The target is an FHA domain-containing protein from Porphyromonas, or possibly one domain of it, and the binder is an antibody Fv.

Target sequence: MAKYIVCPYCKKRVELGLIRAAMDKKGHVEMPCPGCKRRLAFSLPSAQGKALEKTKTEKGAELSSQEVLAELRVVENIFGYAAVYPLFEGLNRVGRYNDKHTDLEVAIRSSDPSMDRNHTLITVTLTPEGTEAIIMDDDSMTGTFVNTRELDPGERYTLVSGDVITLGATSIIYYQK

Starting design: VH: EVQLVESGGGLVKPGGSLKLSCTASGFTDKPFPMSWVRQTPEKRLEWVAFISRFGRRTYYPDTVKGRFTISRDNAENTLYLQMSSLKSEDTAIYYCARFKRGTLVYWGLGTTLTVSS VL: DIQMTQSPSSLSASLGGRVTITCKASQDFTRYFAWYQHKPGKGPRLLIHYGKKVHPGIPSRFSGSGSGRDYSFSISNLEPEDVATYYCLQVFGQLSFGAGTKLELK

The predicted pose of the binder on its target:
């Protein structure tokens, strides 16, 4: 399913990249709609693991968002605060946030110099058996690790809830609802 | 087991060019990130170049940026370092080294470059 | 660039003794910190990685520790084969080596 929200006023799809750029450490988002400029306010899961909440606007409109099927829970370290990043169906490009334009679905706010700007790829697919998340290294300098094991070049690894992903010096817990 | 063998070192005049090679042998079935590291006459180790496992990313320190180019041929298990505009400060033993788990684990025996008039 | 300040530059110790070498980083540590042994005519040999993990095949008399910007490397029960130069390395966006420590036996 697409990684957008739909503005209740103008029906424009708001890209997840814009939402992630406006999201604070607690998963709260307040931003103007890029189409109609009306204020949108909603919450995504935070480091405390709170579920996605629907937020009513001033006009009683209801925002629709894709159900959060999985998330990345970044562990606090000296390079960055704890944070929660939702994963949506399809490709999620994961790496270190950079303000010079990135197409990352998961742009981790961290100063970790050993995490690449394009570090790893997580593809989420809905199957009859449930959510499947497959991780693969994106030709990173330091590699992608799952539970302390470095993924081989080209390896596609199926994530299990509770798996610990390491990118650079930053630990990230994969959680699946 | 992995063995790394450098070749192509020699004597070059300042301003000259030289290409080093590093061939992996043994049971090497998958590419990993690699670097060139040199040991100066003062016995200091200096990083020279880095290349990612599929060659999509390369990095260099400012001392060699623009003069040195790292490349790889994964089908031949070979790493290269093309050096140009050589200076006397480039005189060193050049090692190729392969990453594992984010650190340099496998090293060659080195090949010597001397830049002298 | 990140500087690794390694001390001492040289040292001399007796067989069976213990030595400690330190490295200080100019920036906060990433987990990609390692110690190497280097002998003439050979390539560097990895001893310790991730600051404190002894590499497989390396004798347990080699050890490493550290936190923040300060890292230590020790050899106990010194043997003649330990005569070498030792280097620290930190890996992130770039690779930064310490200046080296030459170990001699009395």
């Amino acid at each position: 399913m697409a990684k957008y929200i739909v503005c209740p006023y103008c029906k424009k799809r708001v890209e997840l990249g814009l939402i992630r750029a406006a999201m604070d450490k607690k998963g709260h988002v307040e931003m103007p709609c890029p189409g109609c400029k009306r204020r949108l306010a909603f919450s995504l899961p935070s480091a405390q693991g709170k579920a996605l909440e629907k937020t009513k606007t001033e006009k009683g409109a209801e925002l629709s968002s894709q159900e959060v099927l999985a998330e990345l829970r970044v562990v606090e370290n000296i390079f960055g605060y704890a944070a929660v990043y939702p994963l949506f169906e399809g490709l999620n490009r994961v790496g270190r946030y950079n303000d010079k334009h990135t197409d990352l679905e998961v742009a981790i706010r961290s100063s970790d110099p050993s995490m690449d700007r394009n570090h790893t790829l997580i593809t989420v697919t809905l199957t009859p058996e449930g959510t499947e998340a497959i991780i693969m290294d994106d030709d990173s300098m330091t590699g992608t690790f799952v539970n302390t094991r470095e993924l081989d070049p080209g390896e596609r690894y199926t994530l299990v809830s509770g798996d610990v992903i390491t990118l650079g010096a930053t630990s990230i817990i994969y959680y699946q609802k | 087991e992995v063995q790394l063998v450098e070749s192509g070192g020699g004597l070059v005049k300042p301003g000259g060019s030289l290409k080093l090679s590093c061939t992996a042998s043994g049971f090497t079935d998958k590419p990993f990130p690699m670097s060139w590291v040199r040991q100066t006459p003062e016995k200091r180790l200096e990083w020279v170049a880095f290349i990612s496992r599929f060659g999509r990313r390369t990095y260099y320190p400012d001392t060699v940026k623009g003069r040195f180019t790292i490349s790889r041929d994964n089908a031949e298990n070979t790493l290269y370092l093309q050096m140009s505009s050589l200076k006397s400060e480039d005189t060193a033993i050049y090692y190729c080294a392969r990453f594992k788990r984010g650190t340099l684990v496998y090293w060659g025996l080195g090949t010597t470059l001397t830049v002298s008039s | 660039d990140i500087q690794m300040t390694q001390s001492p530059s040289s040292l001399s110790a007796s067989l069976g003794g213990r030595v400690t070498i330190t490295c200080k980083a100019s920036q906060d540590f990433t987990r990609y910190f390692a110690w190497y042994q280097h002998k003439p005519g050979k390539g560097p040999r990895l001893l310790i990685h991730y600051g404190k993990k002894v590499h497989p095949g390396i004798p347990s008399r080699f050890s490493g520790s550290g936190s923040g910007r300060d890292y230590s490397f020790s050899i106990s029960n010194l043997e003649p084969e330990d005569v070498a130069t030792y280097y620290c390395l930190q890996v992130f966006g770039q690779l930064s080596f310490g200046a080296g420590t030459k170990l001699e036996l009395k």

The site is mostly loops. It includes an acidic stretch around Asp138 and Asp139, nearby Met141, a loop from Glu150 to Gly154, and a patch around Pro113. Binder residues carry H: or L: for the heavy or light chain, numbered sequentially along each, while target residues have no prefix. Each variant is compared with the parent, the best design so far. All structures and binding effects here are computational predictions, not measurements.

## Variant 1

Q: L:Phe29 only grazes Ile78 and Phe79, while L:Thr30 rests on Pro113. What happens with L:F29I and L:T30S?

A: Predicted affinity falls sharply, and the model cannot place the binder reliably. Both side chains shrink, which may loosen CDR-L1 and its fit against Pro113.

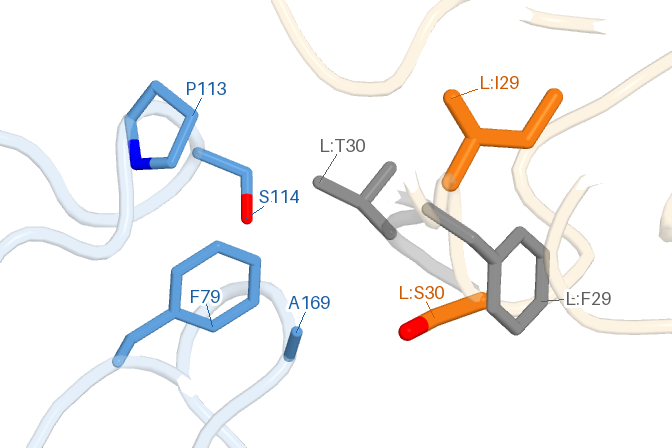
L:F29I and L:T30S near Phe79 and Pro113, with old side chains gray, new ones orange and target residues blue. The close-ups each come from a single predicted structure, whose polar contacts are dashed; the text follows the consensus of the predictions, so the two can differ.

## Variant 2

Q: H:Phe54 lies against Asp139 and Pro153 and hydrogen-bonds to Asp139 through its backbone. L:Phe92 covers Pro113 and Ser114. How do H:F54Y and L:F92L fare?

A: The variant scores far below the parent, with no trustworthy pose. Tyrosine's added hydroxyl could be awkward here, but the swaps are not separated.

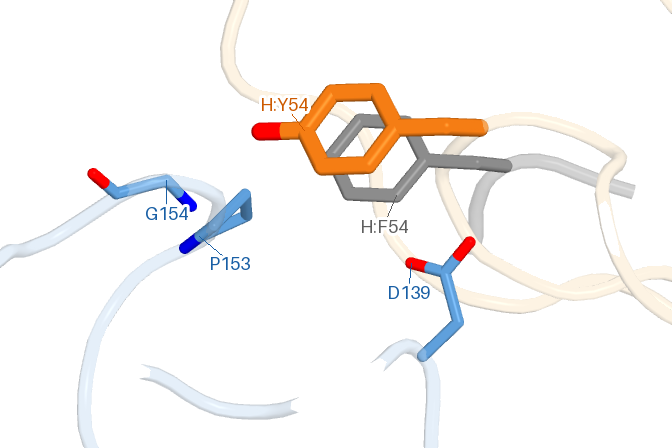
H:F54Y beside Asp139, Pro153 and Gly154.

## Variant 3

Q: H:Phe50 contacts Met141, and L:Thr30 meets Pro113. What do H:F50V and L:T30M do?

A: The calculation strongly disfavors them and leaves the binding mode uncertain. Valine may be too short to reach Met141, and methionine may fit poorly in threonine's place.

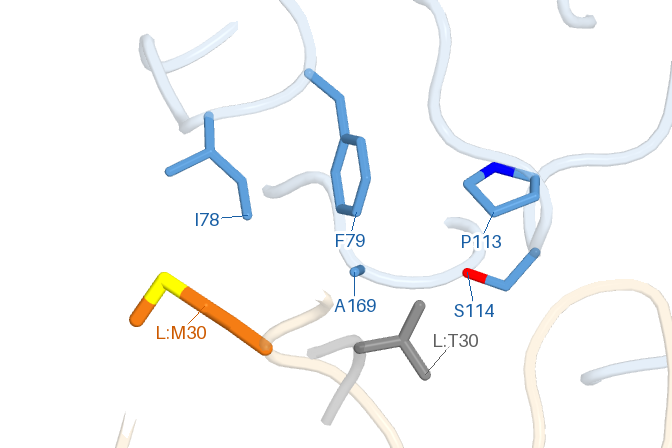
L:T30M laid onto the parent's pose, near Ile78, Phe79 and Pro113.

## Variant 4

Q: H:Phe32 and H:Phe54 both lean on Pro153, and the latter also engages Asp139. What follows from H:F32Q and H:F54M?

A: The variant comes out behind in the prediction, without a dependable pose. Aromatic faces stack well on proline rings, so flexible replacements probably cover Pro153 less well.

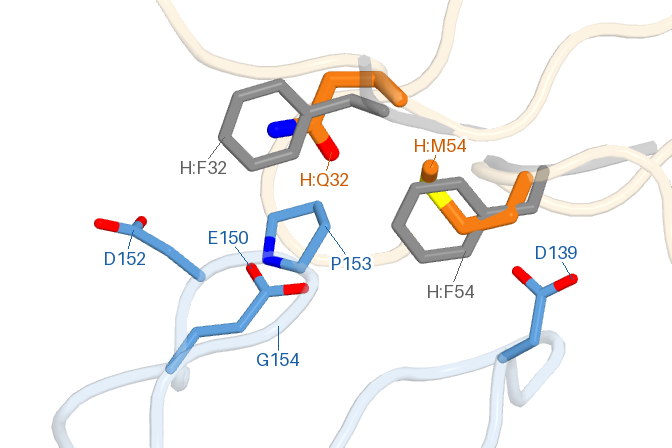
H:F32Q and H:F54M around Asp139, Glu150 and Pro153.

## Variant 5

Q: L:Gly93 makes a backbone-to-backbone hydrogen bond with Pro113. What is the effect of L:G93D?

A: Predicted affinity rises, and this becomes the parent. L:Asp93 keeps the same bond, and elsewhere H:Arg56 settles against Asp139. The contacts do not clearly explain the gain, though replacing glycine may steady CDR-L3.

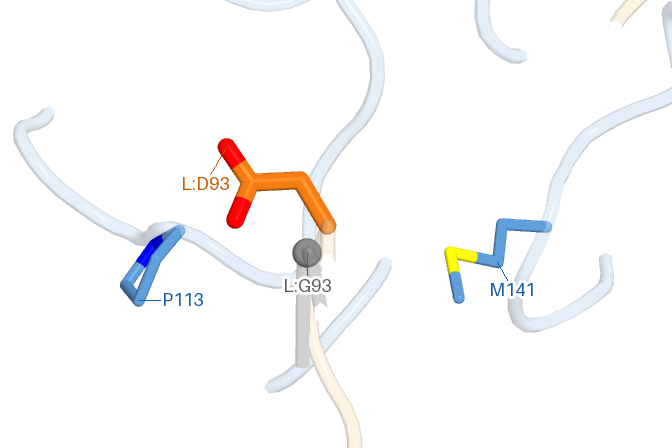
L:G93D near Pro113 and Met141.

## Variant 6

Q: H:Arg56 holds Asp139 by a salt bridge, a backbone hydrogen bond and packing. H:Arg101 touches Phe145, and its backbone bonds to Glu150. How do H:R56K and H:R101P compare?

A: The pair is computed to be highly unfavorable, and no reliable complex emerges. Lysine preserves the charge, so proline is the likelier culprit: it lacks a backbone NH and could distort CDR-H3.

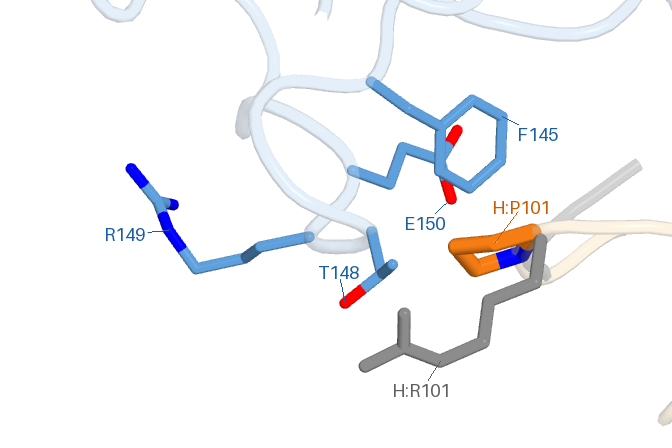
H:R101P laid onto the parent's pose, near Phe145 and Glu150.

## Variant 7

Q: H:Ser52 hydrogen-bonds to Asp139, and L:Asp93 makes the backbone bond to Pro113. What about H:S52G with L:D93V?

A: Predicted affinity drops steeply, and the binder's placement is unresolved. Glycine removes a hydroxyl well suited to a carboxylate, while branched valine might strain CDR-L3. Either could be responsible.

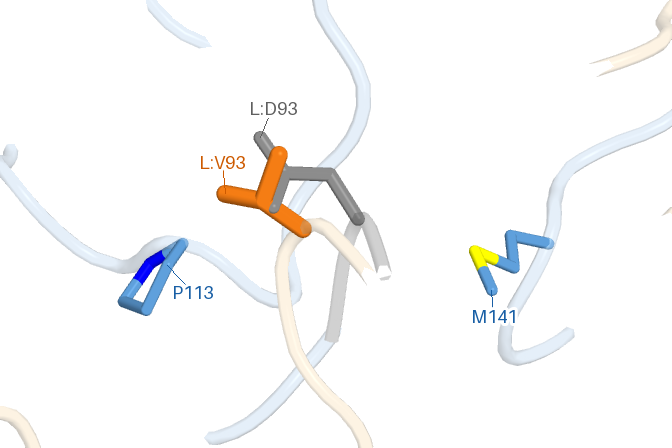
L:D93V laid onto the parent's pose, near Pro113 and Met141.

## Variant 8

Q: H:Arg53 forms salt bridges with Asp137 and Glu150, hydrogen-bonds to Asp139 and Ser140, and touches Pro153. H:Arg57 bridges to Asp116 and Asp138 and contacts Asn118. Where do H:R53Y and H:R57Y land?

A: They score below the parent. H:Tyr53 retains the Asp139 backbone bond and the Pro153 contact, while H:Tyr57 merely rests on Asp139. The arginines' salt bridges vanish, and H:Lys30 and H:Pro31 lose contacts with Asp152 and Pro153, respectively. Bulk at H:53 or lost charge at H:57 may be the cost.

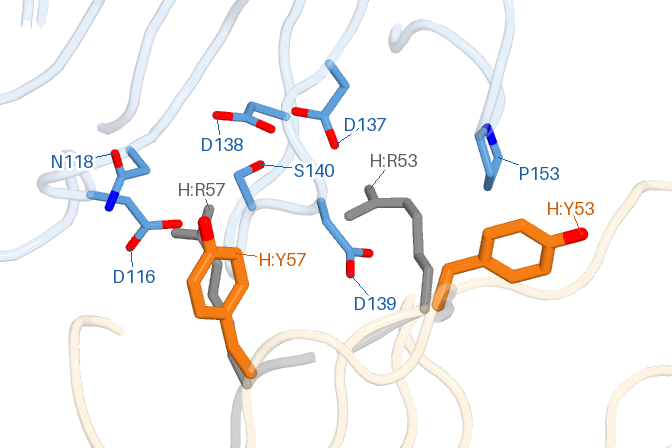
H:R53Y and H:R57Y among Asp116, Asp137, Asp138, Asp139 and Pro153.

## Variant 9

Q: H:Arg56 pairs with Asp139, and L:Phe92 covers Pro113 and Ser114. What happens when H:R56K joins L:F92L?

A: The combination is favored by the calculation and is carried forward. H:Lys56 forms its salt bridge with Asp138 while keeping the backbone bond and packing at Asp139. L:Leu92 touches only Pro113. H:Arg53 gains a bridge to Asp139, and H:Arg57 loses its bridge to Asp116.

Neither swap can claim the gain alone. Their acceptance here does suggest that H:F54Y and H:R101P drove the earlier losses.

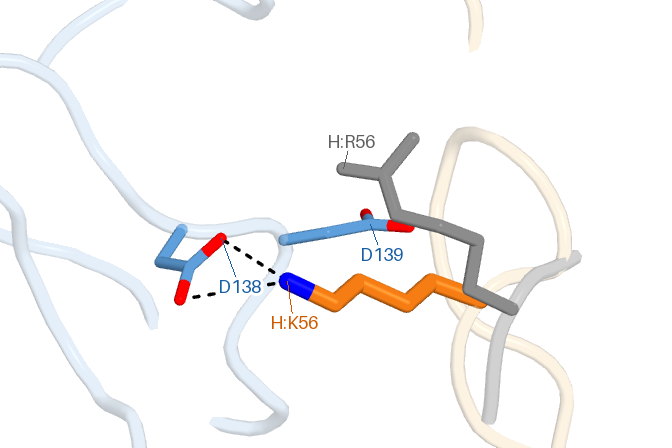
H:R56K beside Asp138 and Asp139.

## Variant 10

Q: H:Phe50 sits against Met141, and L:Leu92 against Pro113. How do H:F50H and L:L92I perform?

A: The variant lands far behind in the prediction, with no convincing pose. Isoleucine stays nonpolar, whereas histidine offers Met141 a smaller, more polar ring, making it the more plausible cause.

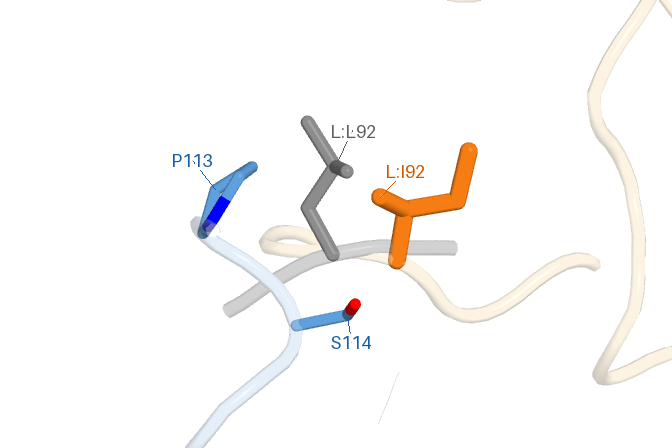
L:L92I beside Pro113 and Ser114.

## Variant 11

Q: H:Arg53 bridges to Asp137, Asp139 and Glu150 and also contacts Ser140 and Pro153. L:Arg31 hydrogen-bonds to the Gly168 backbone. What do H:R53F and L:R31L bring?

A: Predicted affinity falls. H:Phe53 keeps just the Asp139 backbone bond and the Pro153 contact, and L:Leu31 trades its hydrogen bond for contact with Ala169. H:Gly55 gains a backbone bond to Asp139, but H:Lys30 loses its links to Asp152 and Pro153. As with tyrosine, a large ring at H:53 may displace neighboring CDR-H1, though the light-chain swap could also contribute.

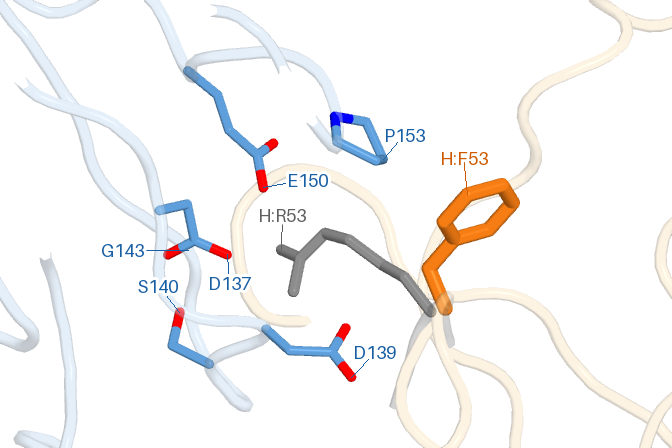
H:R53F among Asp137, Asp139, Glu150 and Pro153.

## Variant 12

Q: H:Arg53 still has its salt bridges to Asp137, Asp139 and Glu150, and L:Leu92 meets Pro113. What comes of H:R53P with L:L92I?

A: Predicted affinity rises sharply, giving a new parent. H:Pro53 nestles against Asp139 and Pro153 without arginine's polar bonds, and L:Ile92 stays on Pro113. H:Phe32 now reaches Glu150, and H:Arg57 regains Asp116. Lost are the links from H:Lys30 to Asp152 (a salt bridge), H:Arg57 to Asp139, and H:Arg101 to Thr148.

Salt bridges at H:53 thus appear dispensable. Compact proline may stiffen CDR-H2 and fit where aromatic rings do not, although isoleucine's share is not isolated.

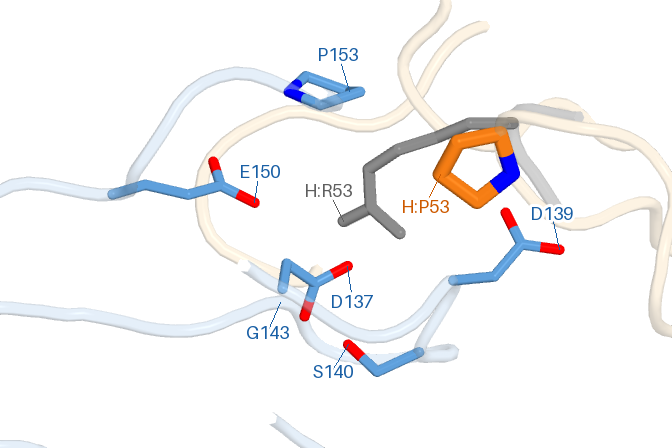
H:R53P among Asp137, Asp139, Glu150 and Pro153.

## Variant 13

Q: H:Gly102 lightly brushes Thr142, Phe145 and Glu150. What does H:G102M do?

A: The swap is strongly disfavored by the calculation, which finds no credible pose. There may be no room for methionine, or CDR-H3 may need glycine's backbone freedom.

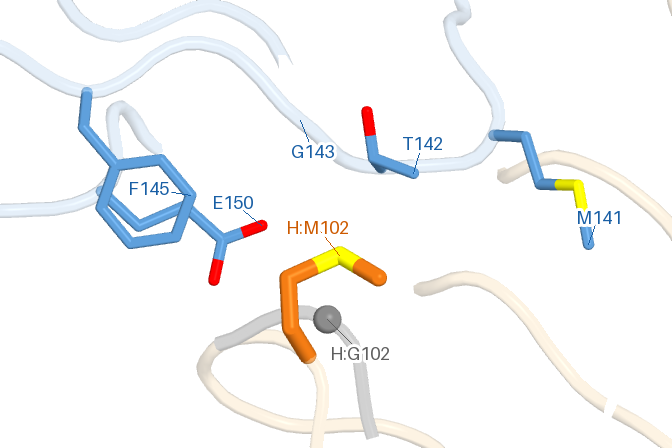
H:G102M near Thr142, Phe145 and Glu150.

## Variant 14

Q: H:Pro33 makes only faint contact with Ser140 and Met141. How does H:P33R turn out?

A: It scores far below the parent. H:Arg33 nonetheless forms salt bridges with Asp137 and Glu150, hydrogen-bonds to Ser140 and the Met141 backbone, and lies against Met141. H:Lys30 regains its Asp152 bridge, but H:Pro31 leaves Pro153, H:Phe32 leaves Glu150, and H:Arg57 loses Asp116. The new bonds probably cannot repay the cost of burying charges and disturbing CDR-H1.

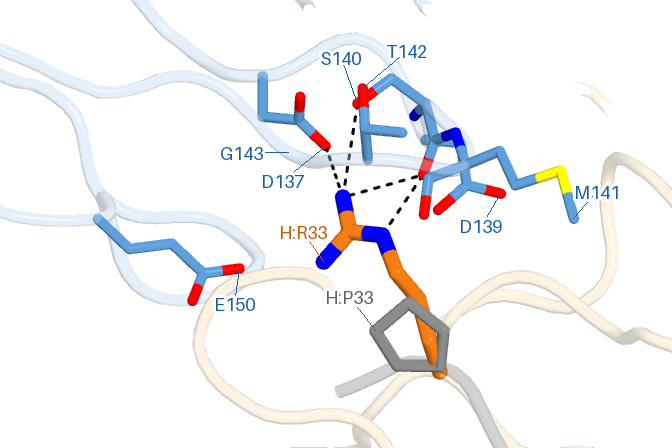
H:P33R among Asp137, Ser140, Met141 and Glu150.

## The resulting design

The best design is variant 12, which carries H:R53P, H:R56K, L:F92I and L:G93D. Its predicted affinity is far above that of the starting design, and its interface is modelled with confidence.

Final design: VH: EVQLVESGGGLVKPGGSLKLSCTASGFTDKPFPMSWVRQTPEKRLEWVAFISPFGKRTYYPDTVKGRFTISRDNAENTLYLQMSSLKSEDTAIYYCARFKRGTLVYWGLGTTLTVSS VL: DIQMTQSPSSLSASLGGRVTITCKASQDFTRYFAWYQHKPGKGPRLLIHYGKKVHPGIPSRFSGSGSGRDYSFSISNLEPEDVATYYCLQVIDQLSFGAGTKLELK

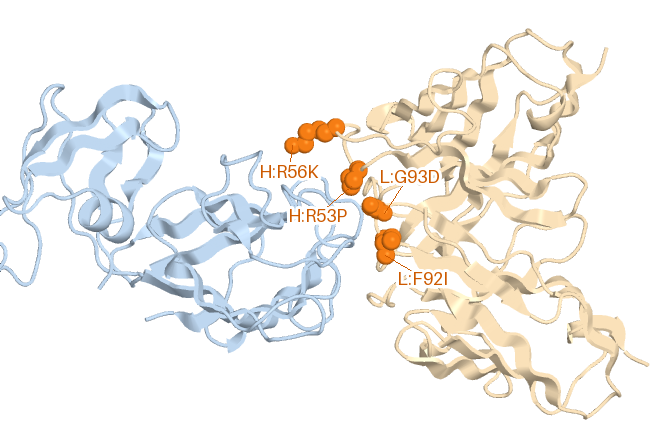
The whole final complex, with the target pale blue, the binder pale orange and side chains that differ from the start as orange spheres.

## What this target wants

The predictions favor an interface centered on CDR-H2. Asp139 takes hydrogen bonds from H:Ser52 and the backbones of H:Phe54 and H:Lys56. Positive side chains suit H:56 and H:57, where they reach Asp138 and Asp116. Pro153 is best covered by rings: proline at H:31 and H:53, and phenylalanine at H:32 and H:54. Met141 meets aromatic H:Phe50 and H:Tyr59, while H:Arg101 contacts Phe145 and Glu150.

On the light chain, the favored design sets L:Thr30 and an aliphatic residue at L:92 against Pro113, with L:Arg31 and L:Tyr32 bonding to the Gly168 backbone. Aspartate is preferred to glycine at L:93, although it is not among the final interface contacts.

The clearest swaps to avoid are methionine at H:102 and arginine at H:33, each computed to be costly on its own. Evidence from paired swaps also argues against aromatics at H:53, proline at H:101, and replacing H:Phe50, H:Ser52, H:Phe54 or L:Thr30. Even on this acidic surface, the predictions appear to reward close fit and undisturbed loops more than added salt bridges.